Biochemist: The target is a GAF domain-containing protein from Actinomycetes, possibly just one domain of it: MTRPELSVARAFADLADALVDDFDLIDFLHLVAVRSQQSLGVDAVGILLADNHGGLNVVAASSEAARLLELFQLQAAEGPCLECYLSGTTVSSPDLAAEARWPRFVTHALKAGYRGVHAVPMRLHDTTIGGIDCAR

The starting nanobody, numbered sequentially along its chain, is: EVQLQESGGGLVQAGGSLRLSCAASGSISSYLQGGWYRQAPGKQREVVAVIRSGGLPLYVDSVKGRFTISRDNAKNTVYLQMNSLKPEDTAVYYCNVQTRENPDELEWGKGTLVTVSS

Co-folded model of the target and the binder:
Amino acid sequence: MTRPELSVARAFADLADALVDDFDLIDFLHLVAVRSQQSLGVDAVGILLADNHGGLNVVAASSEAARLLELFQLQAAEGPCLECYLSGTTVSSPDLAAEARWPRFVTHALKAGYRGVHAVPMRLHDTTIGGIDCAR
Amino acid sequence: EVQLQESGGGLVQAGGSLRLSCAASGSISSYLQGGWYRQAPGKQREVVAVIRSGGLPLYVDSVKGRFTISRDNAKNTVYLQMNSLKPEDTAVYYCNVQTRENPDELEWGKGTLVTVSS
Repeated sequence: MTRPELSVARAFADLADALVDDFDLIDFLHLVAVRSQQSLGVDAVGILLADNHGGLNVVAASSEAARLLELFQLQAAEGPCLECYLSGTTVSSPDLAAEARWPRFVTHALKAGYRGVHAVPMRLHDTTIGGIDCAR
Repeated sequence: EVQLQESGGGLVQAGGSLRLSCAASGSISSYLQGGWYRQAPGKQREVVAVIRSGGLPLYVDSVKGRFTISRDNAKNTVYLQMNSLKPEDTAVYYCNVQTRENPDELEWGKGTLVTVSS
């Protein structure tokens, strides 16, 4: 995955709350996920946002398969987007077969056919509010 | 350049408590977040707790209810209160901060060893 496409995805994430009034945020984030997947040429994009208790929720995904990948990450309580949210920094694992950080997530992602993942934090006013997960 | 100094590690029996301190150079209120990670022998470094500027503390599930992260801006220090310690908590504990100048790269301390005996 190239770095310019990650910068574009990050820019969309920073604008998410600016479009709140009469617009359905979930429909907007779904469009963002689908367009990001197409533009980056990856197999899956998931968008996760924190609730008021700091727990992440899957709010959009580029496909049902992408949504299931993200839901499994949350069920396992480990993975790239969860670590990205906790650290507030980009988390990359370009070769999941060599990844030791998240063995339960990696086993599932490899079975689903993914070989690499990148997670980018979503920030609002210097606060990390969630993350965007990209898998290939 | 940010400099971080951990202290407060040591040997403690299971069920005991320790308080870790992380003193930071510069004003800690200017950082986006402070955090504690740990690395057990033969394992990858893992997140333990983070405290964001203006936000609620966050914890990994295995320490919720037992550990408390806090900060004291006047003392420029981040703390980790560890209660009800278990042998599984044995690790080198590292503090870190996220700066506004380079938010994509955490700044790390040198670590302090915590050993919990059964």

Structural biologist: All structures and binding effects here are computed predictions, with no experimental measurement behind them.

Biochemist: The first trial is P103G, in the binder's CDR3. The proline only grazes target G88, T89 and R123. What happens?

Structural biologist: Predicted binding is reduced, and the binder cannot be placed reliably. Glycine may leave the loop too flexible.

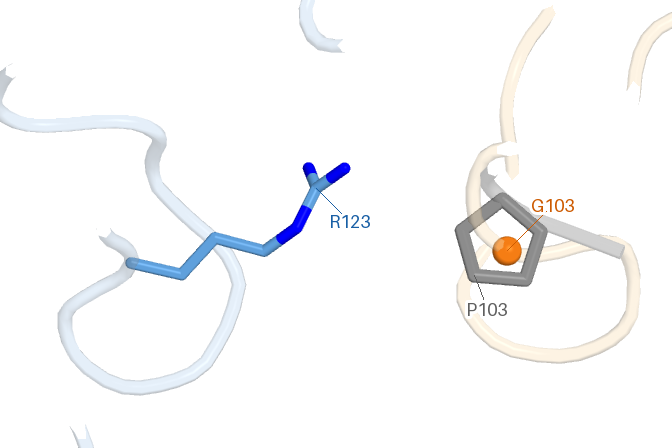
P103G near target R123, with the old side chain in gray, the new one in orange and target residues in blue. These views use one predicted model apiece and draw its polar contacts as dashes; the text counts only contacts that most of the models share.

Biochemist: What about E105L, at a CDR3 glutamate with no lasting target contact?

Structural biologist: It is predicted to destabilize the complex greatly, leaving no trustworthy pose. The contacts don't explain why.

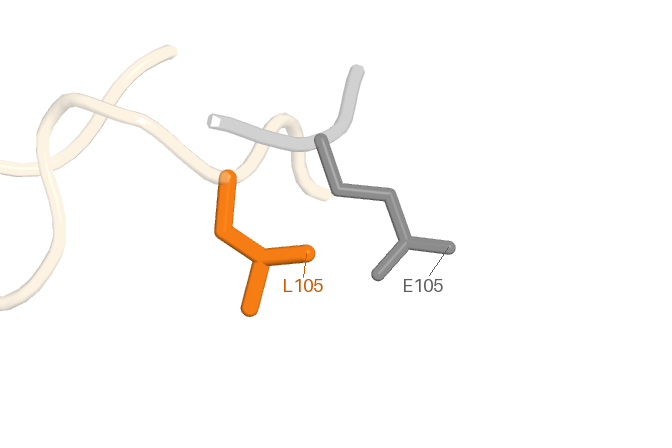
E105L, with no target residue close enough to draw.

Biochemist: Next is Q33R+R100S. In CDR1, Q33 hydrogen-bonds to the backbone of target S87; in CDR3, R100 forms a salt bridge with target D126.

Structural biologist: Predicted binding is sharply reduced, and the binder's placement is uncertain. Serine cannot form that bridge, and arginine may crowd position 33, but the effects can't be separated.

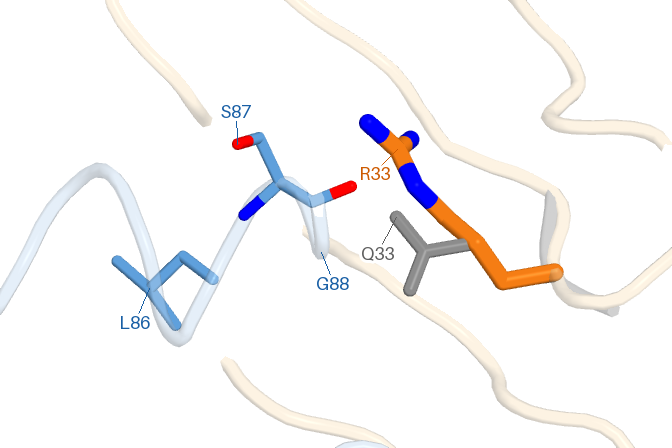
Q33R near target L86, S87 and G88, with the variant laid onto the earlier design's pose.

Biochemist: And R100Q alone, at that bridge to target D126?

Structural biologist: The model predicts strong destabilization and finds no convincing pose. Glutamine is polar but neutral, which suggests the positive charge matters.

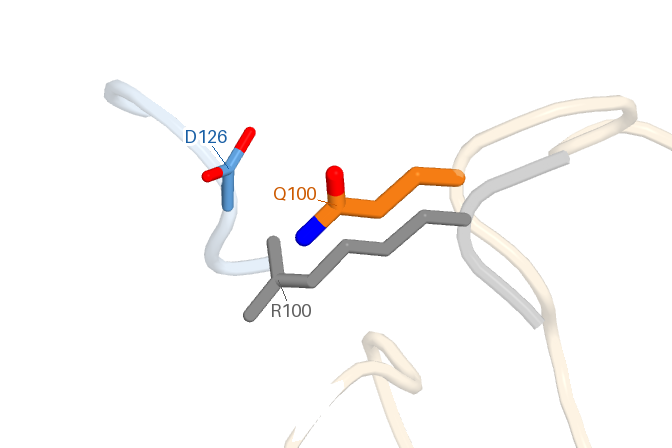
R100Q near target D126.

Biochemist: How does R100K do in place of the same bridging arginine?

Structural biologist: Predicted binding is reduced, though less severely, and the pose remains unreliable. Lysine keeps the charge, but this design may also need arginine's reach or its broader hydrogen-bonding group.

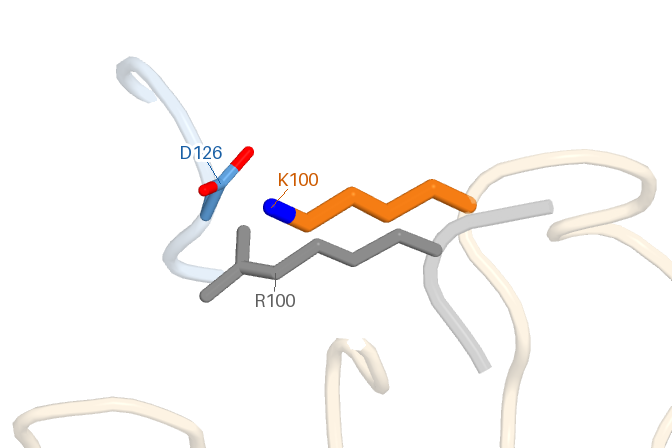
R100K near target D126.

Biochemist: Now L32I+E105L. L32, in CDR1, rests against target D126, while E105 has no regular partner.

Structural biologist: The pair is predicted to destabilize the complex heavily, with no dependable pose. E105L does that alone, so we learn little about isoleucine.

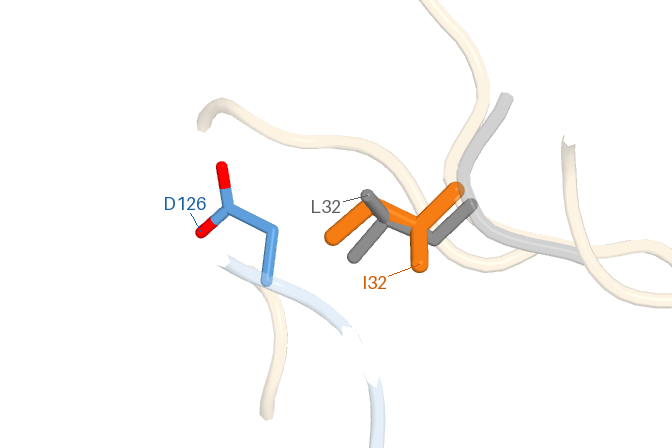
L32I near target D126.

Biochemist: In CDR2, R52 hydrogen-bonds to the backbone of target Y85. What does R52P do?

Structural biologist: Predicted binding is greatly reduced, and no clear docking emerges. Proline cannot donate a hydrogen bond and may distort the start of the loop.

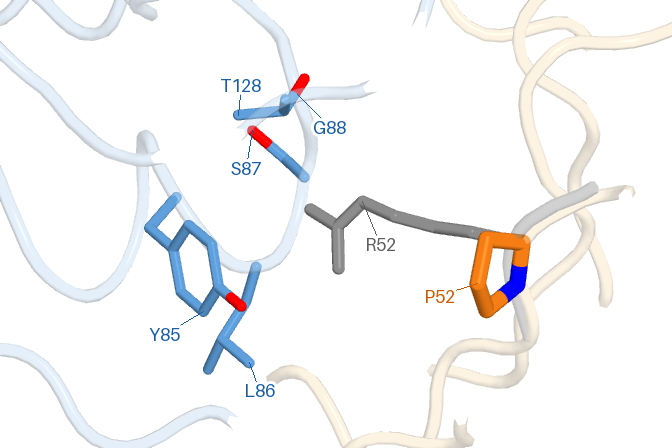
R52P near target Y85, L86, S87, G88 and T128, with the variant laid onto the earlier design's pose.

Biochemist: What about P103S, at the proline skimming target G88, T89 and R123?

Structural biologist: It is predicted to destabilize the complex, and the pose is doubtful. Like glycine, serine probably gives up rigidity without adding useful contact.

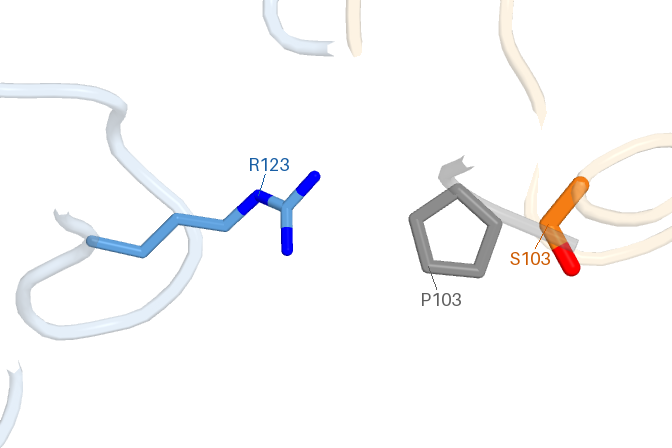
P103S near target R123, with the variant laid onto the earlier design's pose.

Biochemist: And P103Y, at that same lightly touching proline?

Structural biologist: Predicted binding is improved, making this the best design so far. Tyrosine lies against target R123, although binder D104 loses its salt bridge to that residue. A large aromatic ring suits arginine's flat, charged end, which may outweigh the loss.

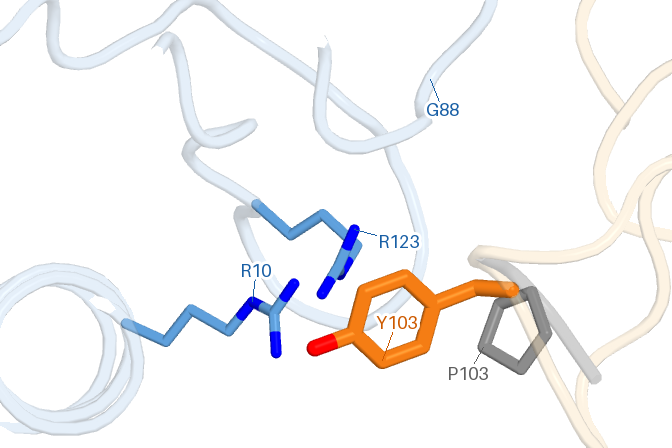
P103Y with target R10, G88 and R123.

Biochemist: On that design comes Q33N+R52Q. Here Q33 hydrogen-bonds to the backbone of target L86 and S87, and R52 to that of Y85, L86 and T128.

Structural biologist: Together they are predicted to stabilize the complex, and both are carried forward. N33 only brushes target S87, G88 and T128, while Q52 keeps the T128 backbone bond. Shorter polar side chains may fit more easily despite the lost bonds, but neither edit can be credited individually.

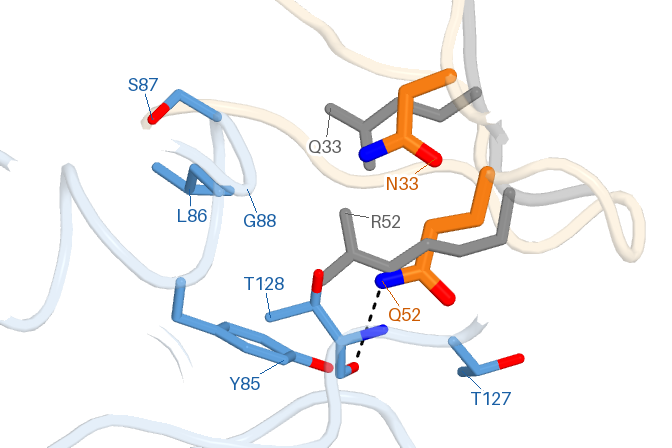
Q33N+R52Q with target Y85, L86, S87, G88, T127 and T128.

Biochemist: Next is N102D, at a CDR3 asparagine with no persistent target contact.

Structural biologist: Predicted binding is much reduced. The aspartate finds no steady partner either, though binder V47 gains contact with target S87. That doesn't explain the drop; perhaps extra negative charge unsettles an already acidic loop.

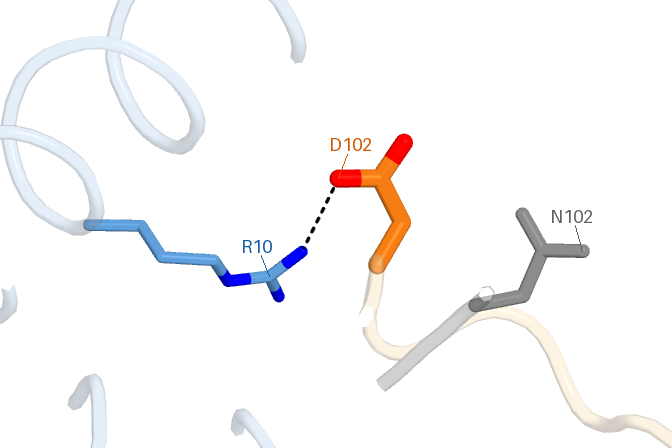
N102D near target R10, with the old binder laid onto the new pose.

Biochemist: What about Q98R+R100S? Q98, in CDR3, hydrogen-bonds to the backbone of target G88, and R100 pairs with target D126.

Structural biologist: They are predicted to destabilize the complex severely, leaving the pose unresolved. Arginine at 98 apparently cannot make up for removing the bridge, and may do harm of its own.

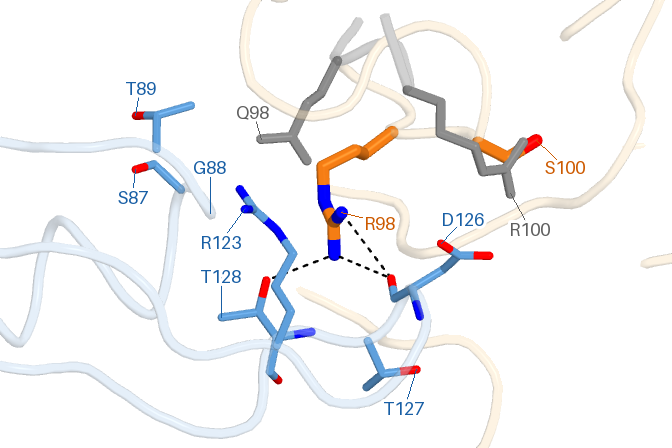
Q98R+R100S with target S87, G88, T89, R123, D126, T127 and T128.

Biochemist: Then G34T, at a CDR1 glycine that makes no consistent target contact.

Structural biologist: Predicted binding is improved, and T34 joins the best design so far. It has no stable target contact either, so any benefit is probably indirect, perhaps from a branched side chain firming up the base of the loop.

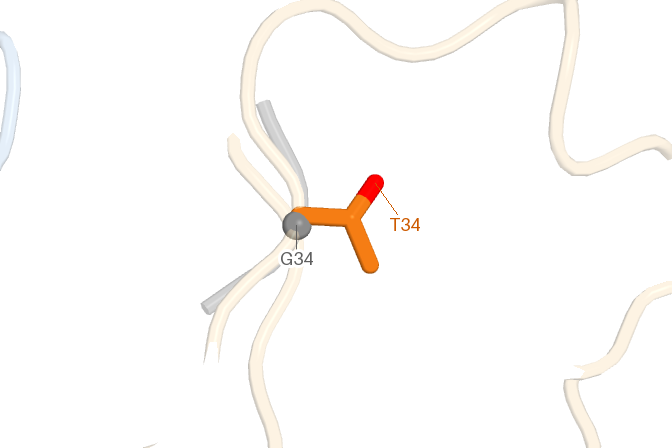
G34T, with no target residue close enough to draw.

Biochemist: Now N33Y+L56I. N33 at this stage hydrogen-bonds to the backbone of target S87, and L56 in CDR2 lightly touches target G54 and Y85.

Structural biologist: A large destabilization is predicted, without a credible pose. Tyrosine may be too bulky at 33, as arginine may have been, but each comes with a second edit that could be responsible.

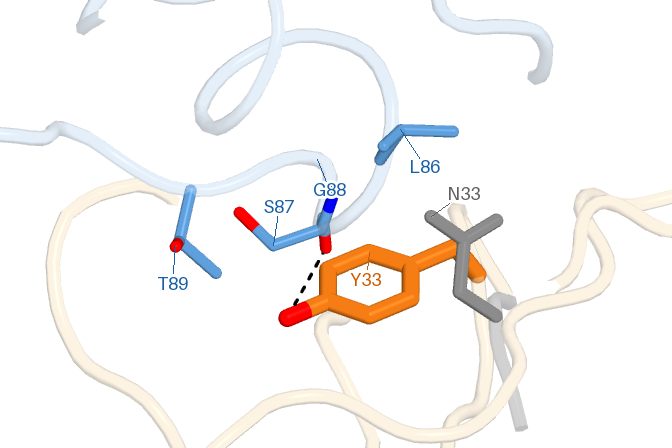
N33Y near target L86, S87, G88 and T89.

Biochemist: How does L32A+Y103R fare? L32 sits against target D126, and Y103 against target R123.

Structural biologist: The pair is predicted to stabilize the complex, so both enter the best design so far. A32 has no steady target contact. R103 lies along target R123 and D126, forming a salt bridge with D126 and a hydrogen bond to its backbone. These may outweigh the repulsion from R123, and alanine may make room, but the two contributions aren't separated.

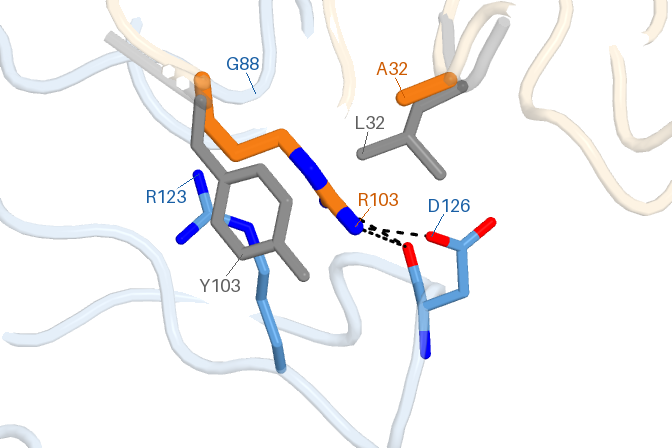
L32A+Y103R with target G88, R123 and D126.

Biochemist: R100K comes up again in this background, where R100 leans on target D126 and forms a salt bridge with it.

Structural biologist: Predicted binding is essentially unchanged, and arginine stays. Lysine keeps both the packing and the bridge. The difference from the earlier trial may be that R103 now shares the job of holding target D126.

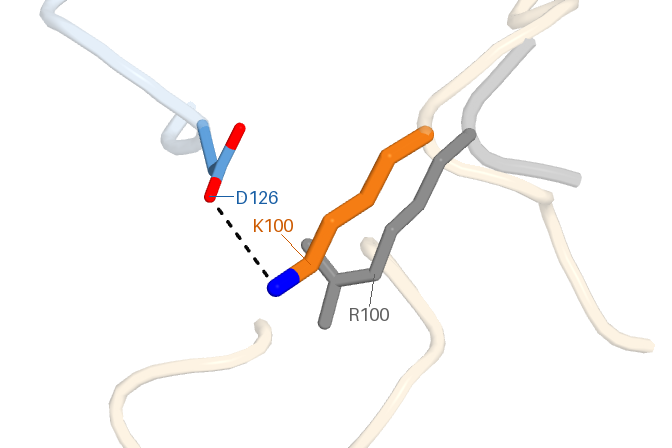
R100K beside target D126.

Biochemist: And R103N? That arginine lies close to the like charge of target R123 and bonds to the side chain and backbone of target D126.

Structural biologist: Predicted binding is steeply reduced. Asparagine still touches target R123 but loses every contact with D126. It is probably too short, as well as uncharged, and relieving the repulsion doesn't compensate.

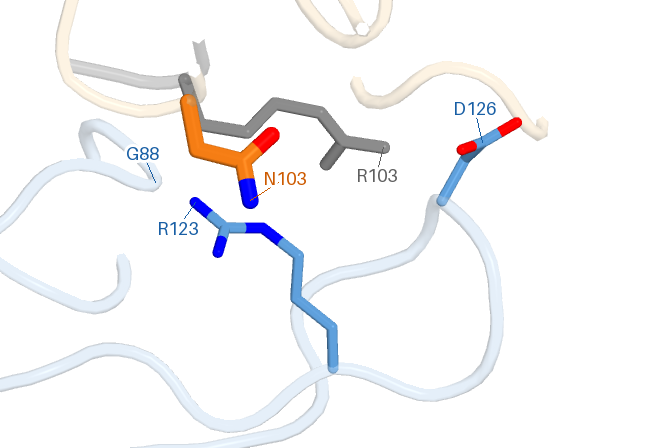
R103N with target G88, R123 and D126.

Biochemist: What about D104G? This CDR3 aspartate now nestles against target T90, hydrogen-bonding to its side chain and backbone.

Structural biologist: It is predicted to destabilize the complex greatly. Glycine merely grazes target T89 and R123, and the binder shifts. Its R103 moves away from target R123 and loses the backbone bond to D126. The aspartate likely anchors the loop and positions its neighbor.

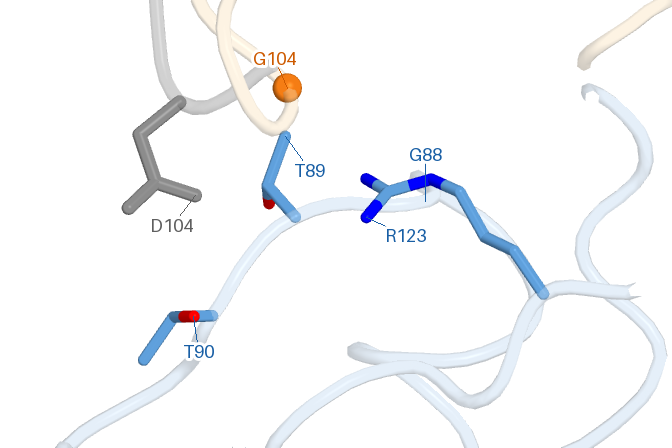
D104G with target G88, T89, T90 and R123.

Biochemist: Which design is best overall?

Structural biologist: The one carrying L32A+Q33N+G34T+R52Q+P103R. Its predicted binding is greatly improved over the start, and its interface is modelled with confidence: EVQLQESGGGLVQAGGSLRLSCAASGSISSYANTGWYRQAPGKQREVVAVIQSGGLPLYVDSVKGRFTISRDNAKNTVYLQMNSLKPEDTAVYYCNVQTRENRDELEWGKGTLVTVSS

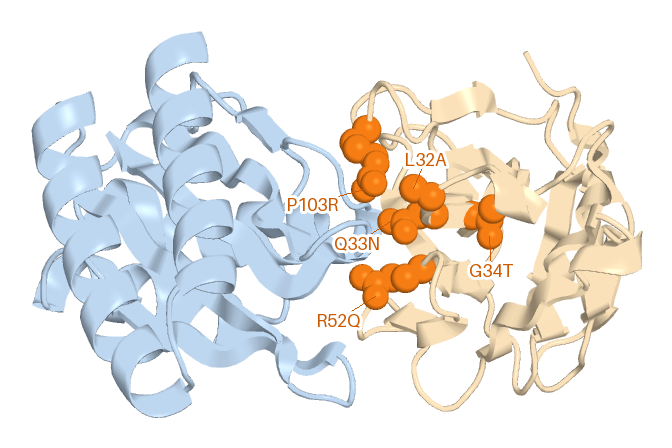
The final complex, with the target in pale blue, the binder in pale orange and side chains that differ from the start as orange spheres.

Biochemist: So what does this target want from a binder?

Structural biologist: The predictions favor long, positive side chains at binder positions 100 and 103, converging on target D126, which binder S53 also hydrogen-bonds. Arginine suits both, and lysine is tolerated at 100 in the final background. They also favor aspartate at 104, gripping target T90.

Medium-sized polar side chains meet the target's backbone: binder N33 at S87, Q98 at G88 and Q52 at T128. Nonpolar packing comes from binder L58 against Y85 and L86, framework V47 against L86, and L106 against T89, though no trial edits these three. Threonine is preferred to glycine at binder position 34, and alanine is accepted at 32.

The predictions argue against a neutral residue at 100, small ones at 103, glycine at 104, proline at 52 and, less certainly, bulky residues at 33 or 98. They also disfavor N102D and E105L, so a loop residue with no steady target contact is not necessarily free to change.